# Designing a minibinder against a bacterial clan AA aspartic protease

The target was a clan AA aspartic protease from bacteria.

Target sequence: MITGTVNPDREATISLPLRGPDEREQEIEAVIDTGFNGFLTLPPAVIMALDLAFIGRGRAILANGSEDLFDIHEATVDWGDQTLSVEAEAADADPLVGTALLYGHDLRIHMVDGGVVTIARLTA

Starting binder sequence: NLLLRMREVYRGGKRTITIIAKYRKSAVEKAVKFIAEALGVSEEEARRLLDEQVDGVPEGEWMAIVIRFDENGNPTMEAMPLDEYFRRYQ

Structure prediction before any mutation:
Amino acid sequence: MITGTVNPDREATISLPLRGPDEREQEIEAVIDTGFNGFLTLPPAVIMALDLAFIGRGRAILANGSEDLFDIHEATVDWGDQTLSVEAEAADADPLVGTALLYGHDLRIHMVDGGVVTIARLTA
Amino acid sequence: NLLLRMREVYRGGKRTITIIAKYRKSAVEKAVKFIAEALGVSEEEARRLLDEQVDGVPEGEWMAIVIRFDENGNPTMEAMPLDEYFRRYQ
């Protein structure tokens, strides 16, 4: 089970351990974003510090026709009791955790200042 | 707000393109252009191929399109409802 807190900006956050090559490690605070259908976004500074391998590029097209272009890097994350290799999208903003990681989990948010966030695997 | 999201990823020398889009006219038009470019076919042929595979996806639902390239660079395409994609490729 993963736990986190609601920050002063009313965002649900978790602490997420990341790994890169050569035993590089960093723990980040990531915002849970159920409107993001990818795995993870990371700021370029984190990608550079962990030396995460470039593995591709993507784009998002919005209903108003605007396009966002982004680089994709391979990141290793500790997700509960699992170690996963995921596609991290470069974005110069706070890290986001998306539905590609959340799928199959029960997400509970006590939406108050300092409220508890829990993410537990659904068993079926 | 999001219409379509596309990712092109290279792993172990293998190229994979993944498109996640709402099954509605504007998203389908954009997806068809990407499919046509990736497969090296006309947009008309790309639309035909897509329509054959998503014949169960309701209007306005999310779909996933996966294009894989073999060792000779030959593409294959699958399209499915997004929940099926997560079950297969999660």

All structures were computed, and each effect reflects a prediction model's interface score rather than a measurement.

1. The binder changes L3W, L4W and F34A caused a large predicted loss. Binder L3 and L4 had made backbone hydrogen bonds with target I61, while the L3 side chain lay against target I61 and L62, and F34 against target R59 and I61. The variant could not be placed reliably, leaving the cause unclear.

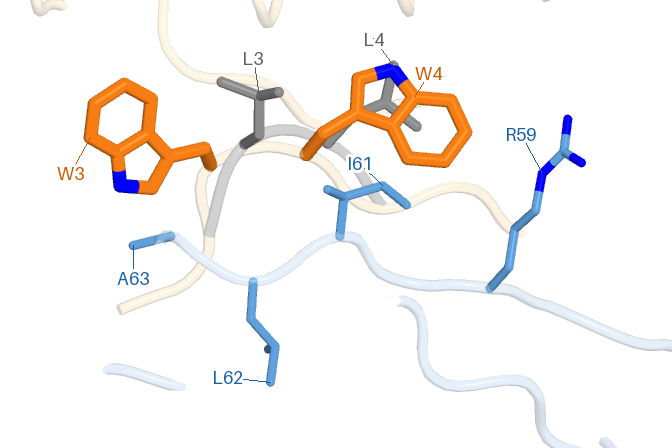
L4W and L3W beside target R59, I61, L62 and A63, with old side chains gray, new ones orange and target residues blue. Each close-up shows one of several predicted models, with close polar atoms joined by dashes; a bond that most other predictions lack is treated as absent in the text.

2. With L4W, F34D and Q90M, the variant scored far below the parent sequence. Binder Q90 had only grazed target A100 and Y103. Again no trustworthy complex emerged. Both variants had introduced W4 and removed F34, making those changes suspects without separating them.

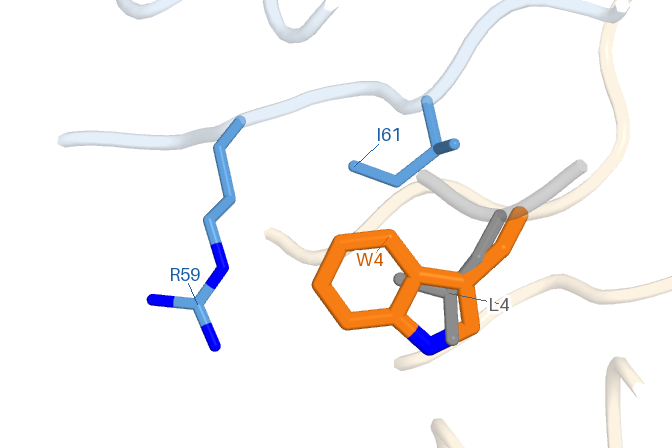
L4W beside target R59 and I61.

3. Predicted affinity decreased sharply with L4A, E8R and I20R. Binder L4 and E8 had paired with the backbone of target I61 and R57, and binder I20 had brushed target N37. An arginine near target R57 might be repelled, but the modelled placement was too uncertain to tell.

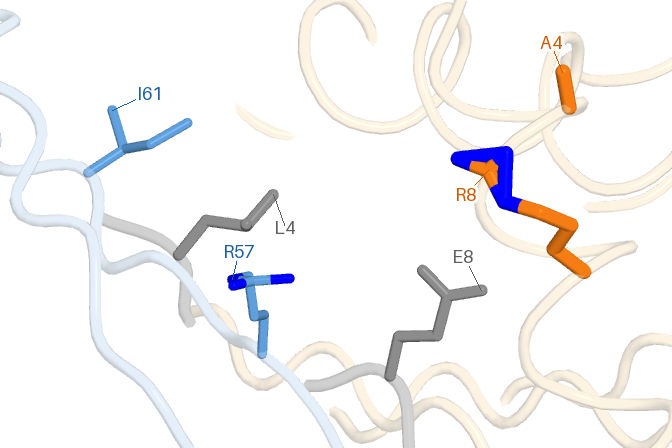
E8R and L4A, overlaid on the parent's pose, near target R57 and I61.

4. The variant carrying L3E, R7E and V9Y underperformed in silico. Binder R7 had formed salt bridges with target E87 and E89; E7 put a negative charge beside both, probably repelling them. Binder Y9 gained a hydrogen bond to target E87, but E3 lost side-chain contact with target I61, and binder R11 lost its bridge to target E74.

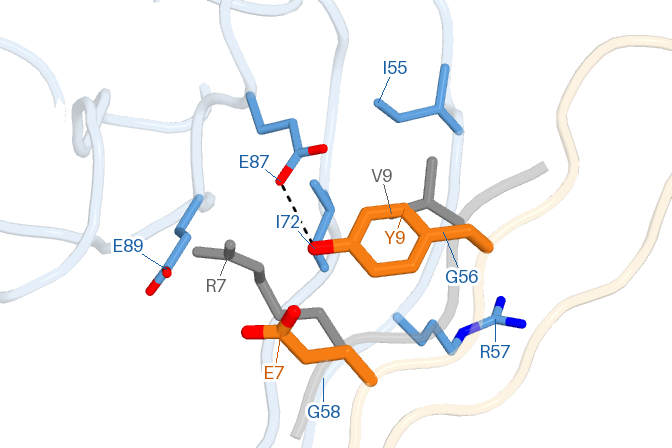
R7E and V9Y near target I55, I72, E87 and E89.

5. N1S, M6E and Y89Q produced a predicted gain, and this variant became the parent sequence. Binder E6 kept the backbone hydrogen bond to target R59 and added a salt bridge with it, a plausible though not isolated source of the gain. Binder S1 preserved the backbone bond to target A63, and binder position 89 had no stable contact before or after.

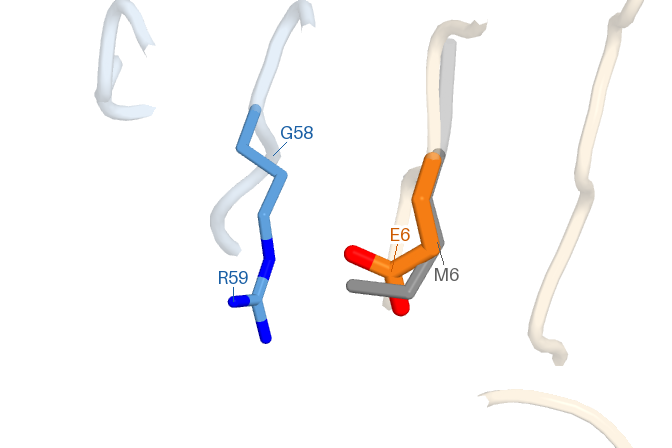
M6E beside target G58 and R59.

6. L3Y, R5M and K30A scored far below the new parent. Binder R5 had formed a salt bridge with target E89, hydrogen-bonded to N37 and rested against F36, A60 and F70. Methionine kept only the F70 contact, suggesting that arginine's charged tip mattered. Binder Y3 retained leucine's contacts, whereas A30 no longer reached target I61.

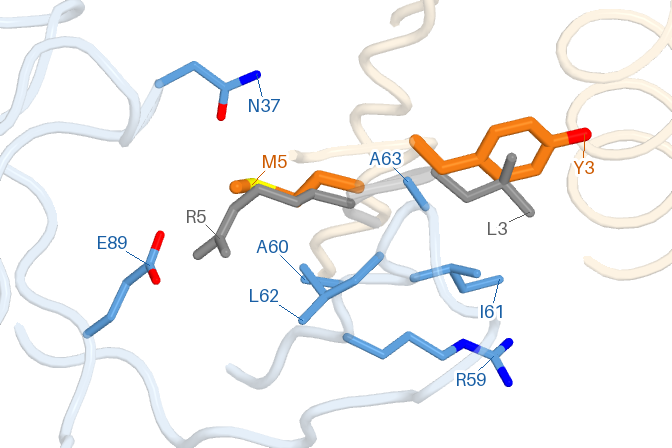
R5M and L3Y near target N37, A60, I61, L62 and E89.

7. Predicted affinity decreased with L4N, E8N and F34S. Both asparagines preserved the earlier contacts, including backbone bonds to target I61 and R57. Binder F34 had covered target R59 and I61, while serine only skimmed R59, so reduced nonpolar burial may have contributed.

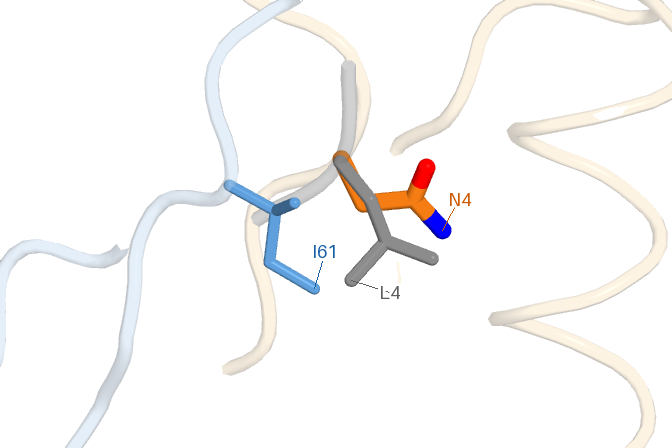
L4N beside target I61.

8. The variant with R24E and Q53K outperformed the parent sequence in silico and replaced it. Neither binder position, one in a loop and the other in the second helix, touched the target consistently before or after. The contacts did not explain the gain.

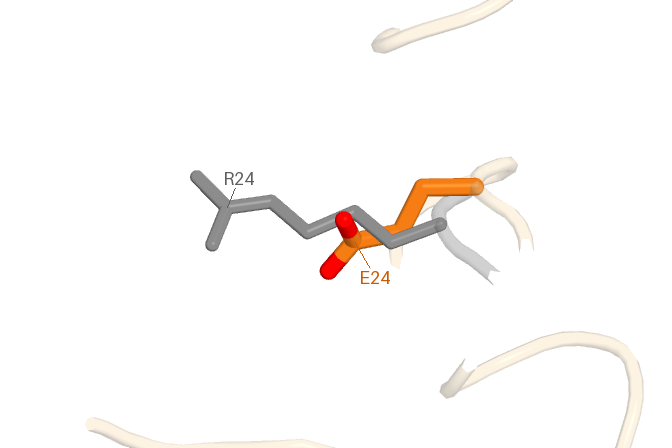
R24E, with no target residue near enough to be drawn.

9. E8S and L82F brought a large predicted loss. Binder S8 kept the backbone bond to target R57, and F82, like leucine, made only glancing contact with target N37. Nothing in these contacts accounted for the drop.

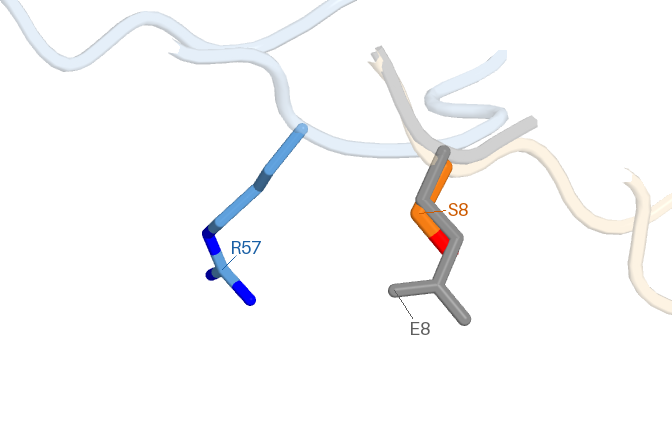
E8S beside target R57.

10. With L3S, R7D and L82S, predicted affinity decreased steeply. Binder D7 replaced a salt bridge to target E87 with a likely repulsion, echoing E7 in variant 4. Binder S3 held its backbone bond but lost leucine's packing against target I61 and L62, and S82 gave up a marginal contact with target N37.

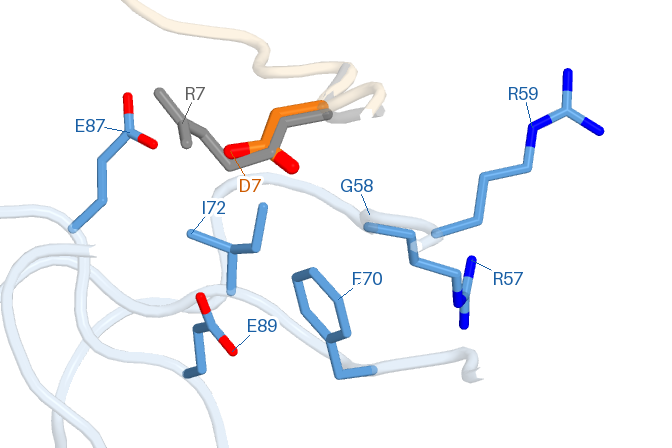
R7D near target I72, E87 and E89.

11. L4P and F86Y underperformed by a wide margin in silico. Binder Y86 added hydrogen bonds to target N37 and T99, and P4 remained bonded to target I61. However, binder S1 and L3 lost their backbone bonds to target A63 and I61, suggesting that proline's rigid ring distorted the start of the strand.

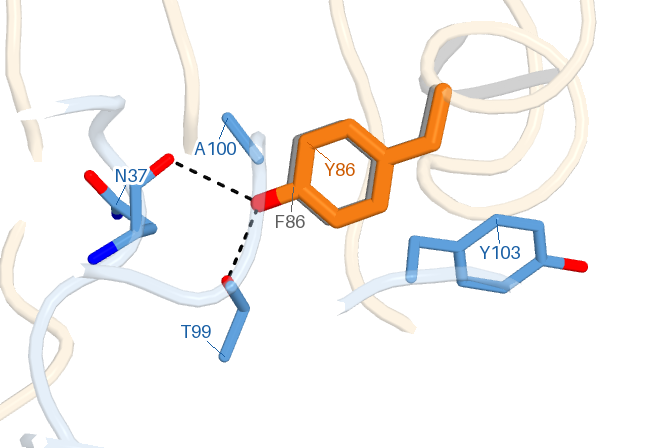
F86Y among target N37, T99, A100 and Y103.

12. The combination of L3M, R5L and E6Q scored below the parent sequence. Binder M3 reproduced leucine's contacts, but neutral L5 and Q6 lost the salt bridges to target E89 and R59, respectively. Either missing charge pair could have contributed.

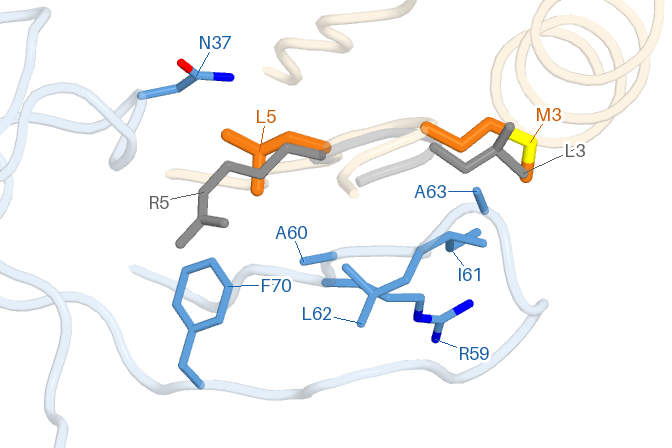
R5L and L3M near target A60, I61, L62 and F70.

13. E6V, R7Q and V32A left predicted affinity about unchanged, and the parent was kept. Binder V6 lost the salt bridge to target R59, while Q7 stayed against target I72 and exchanged its bridge to E87 for a hydrogen bond. Binder position 32 made no lasting contact. Neither bridge appeared essential in this combination.

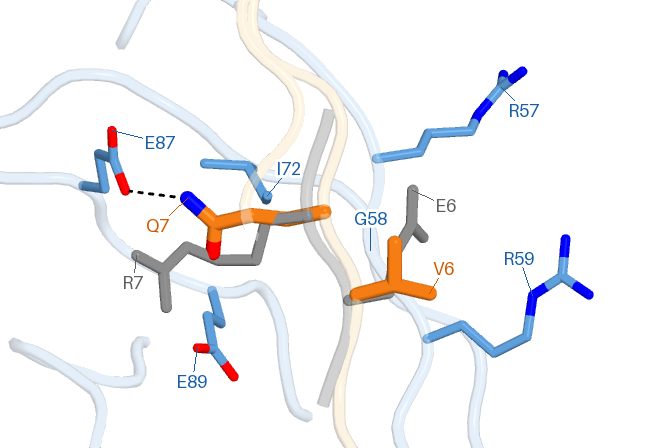
R7Q and E6V near target R59, I72 and E87.

14. A predicted loss followed L3A, R11K and K30Q. Binder A3 was apparently too short to pack against target I61 and L62. Binder K11 bridged to target E74 alone, where arginine had also engaged E87, and Q30 remained at the fringe of target I61.

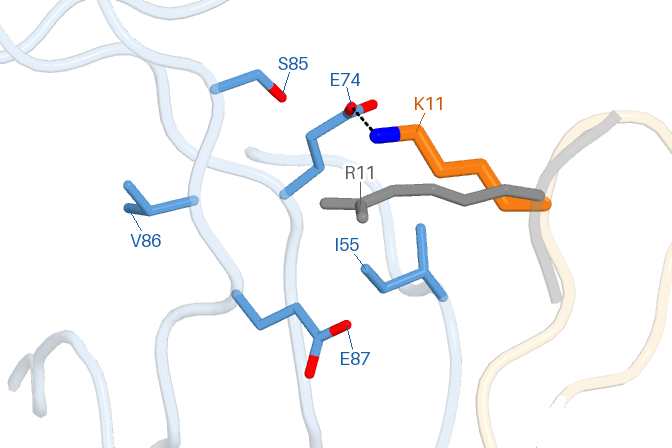
R11K near target E74 and E87.

15. R7F and F34V scored about level with the parent sequence, so the variant was not adopted. Binder F7 stayed against target I72 without the salt bridge to E87, while the smaller V34 lost most contact with target R59 and I61. The changes may have been neutral or may have offset each other.

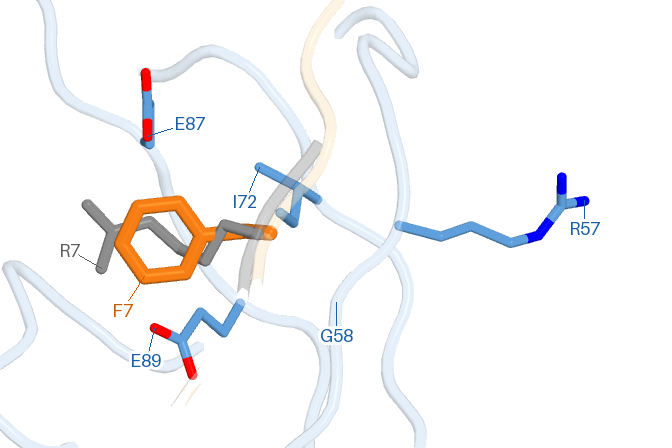
R7F near target I72, E87 and E89.

16. Predicted affinity increased with R7F, Y10E and W62E, and all three were carried forward. Binder F7 again lay on target I72, a suitable nonpolar partner for its ring. Binder E10 kept the backbone bond to target I55, and E62, like tryptophan, hardly reached target N37. No new contact explained the gain, and no change could be credited alone.

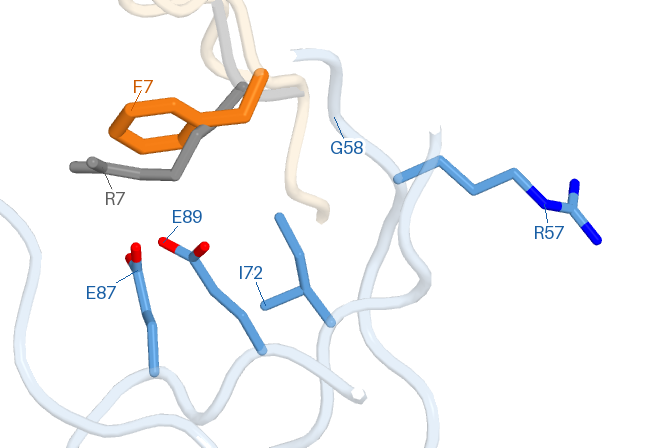
R7F with target R57, G58, I72, E87 and E89.

17. L4F, R5Y and F7R scored far below the new parent. Binder R7 recovered its salt bridge to target E87, and F4 kept leucine's contacts. Binder Y5, however, lost target N37 and traded the E89 salt bridge for a hydrogen bond, while binder F34 came away from target R59 and I61. These losses probably outweighed the restored bridge.

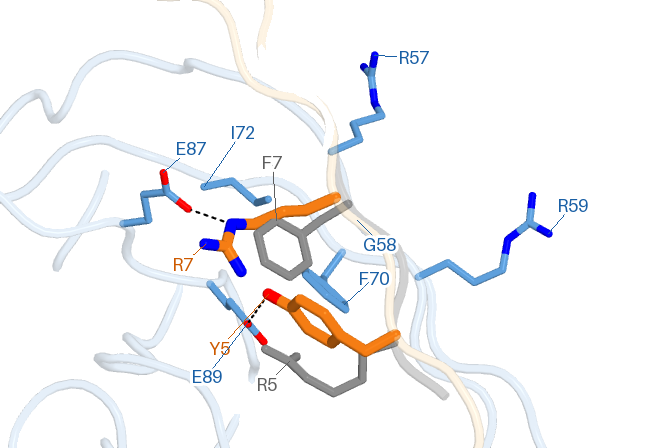
R5Y and F7R near target F70, I72, E87 and E89.

18. The variant with R5H and E6T underperformed in silico. Binder H5 hydrogen-bonded to target N37 and E89, and T6 to the backbone of target R59, but both salt bridges disappeared. As in variant 12, removing the two charges together seemed costly.

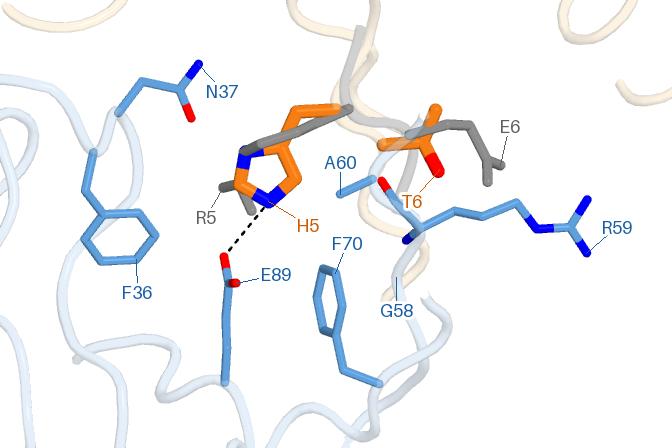
R5H and E6T near target N37, R59, F70 and E89.

Variant 16 was the best overall, and far superior to the starting design by the score. It carried N1S, M6E, R7F, Y10E, R24E, Q53K, W62E and Y89Q.

Final binder sequence: SLLLREFEVERGGKRTITIIAKYEKSAVEKAVKFIAEALGVSEEEARRLLDEKVDGVPEGEEMAIVIRFDENGNPTMEAMPLDEYFRRQQ

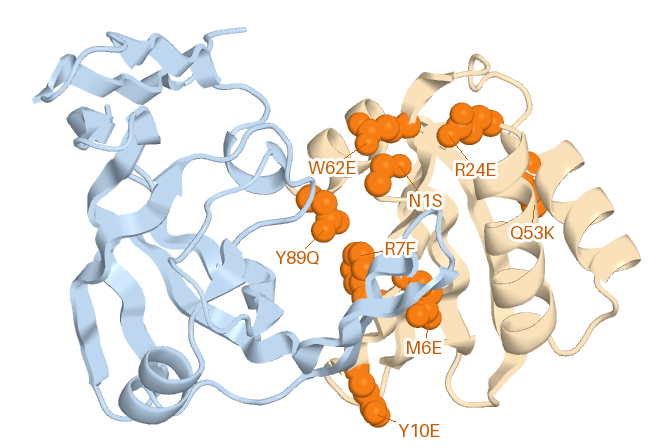
The final complex, with the target pale blue, the binder pale orange and side chains differing from the start as orange spheres.

The predictions favored a binder whose N-terminus and first strand paired with the backbone of target I55, R57, R59, I61 and A63. Along that strand, they favored a sizeable nonpolar residue at position 3 against target I61 and L62, leucine at 4, and arginine at 5 reaching target E89 and N37. Every variant altering these positions lost, although always alongside other changes. Glutamate at binder position 6 complemented target R59 without being indispensable, position 7 accepted phenylalanine, arginine or glutamine against target I72, and arginine at 11 spanned target E74 and E87. From the helices, aromatic binder F34 covered target R59 and I61, and binder F86 sat against target N37, T99, A100 and Y103.

The predictions disfavored an acidic residue at binder position 7 beside target E87 and E89, proline at 4, a small or charged residue at 3, and removal of arginine at 5. Variants replacing binder E8 also scored lower, for reasons the contacts did not reveal.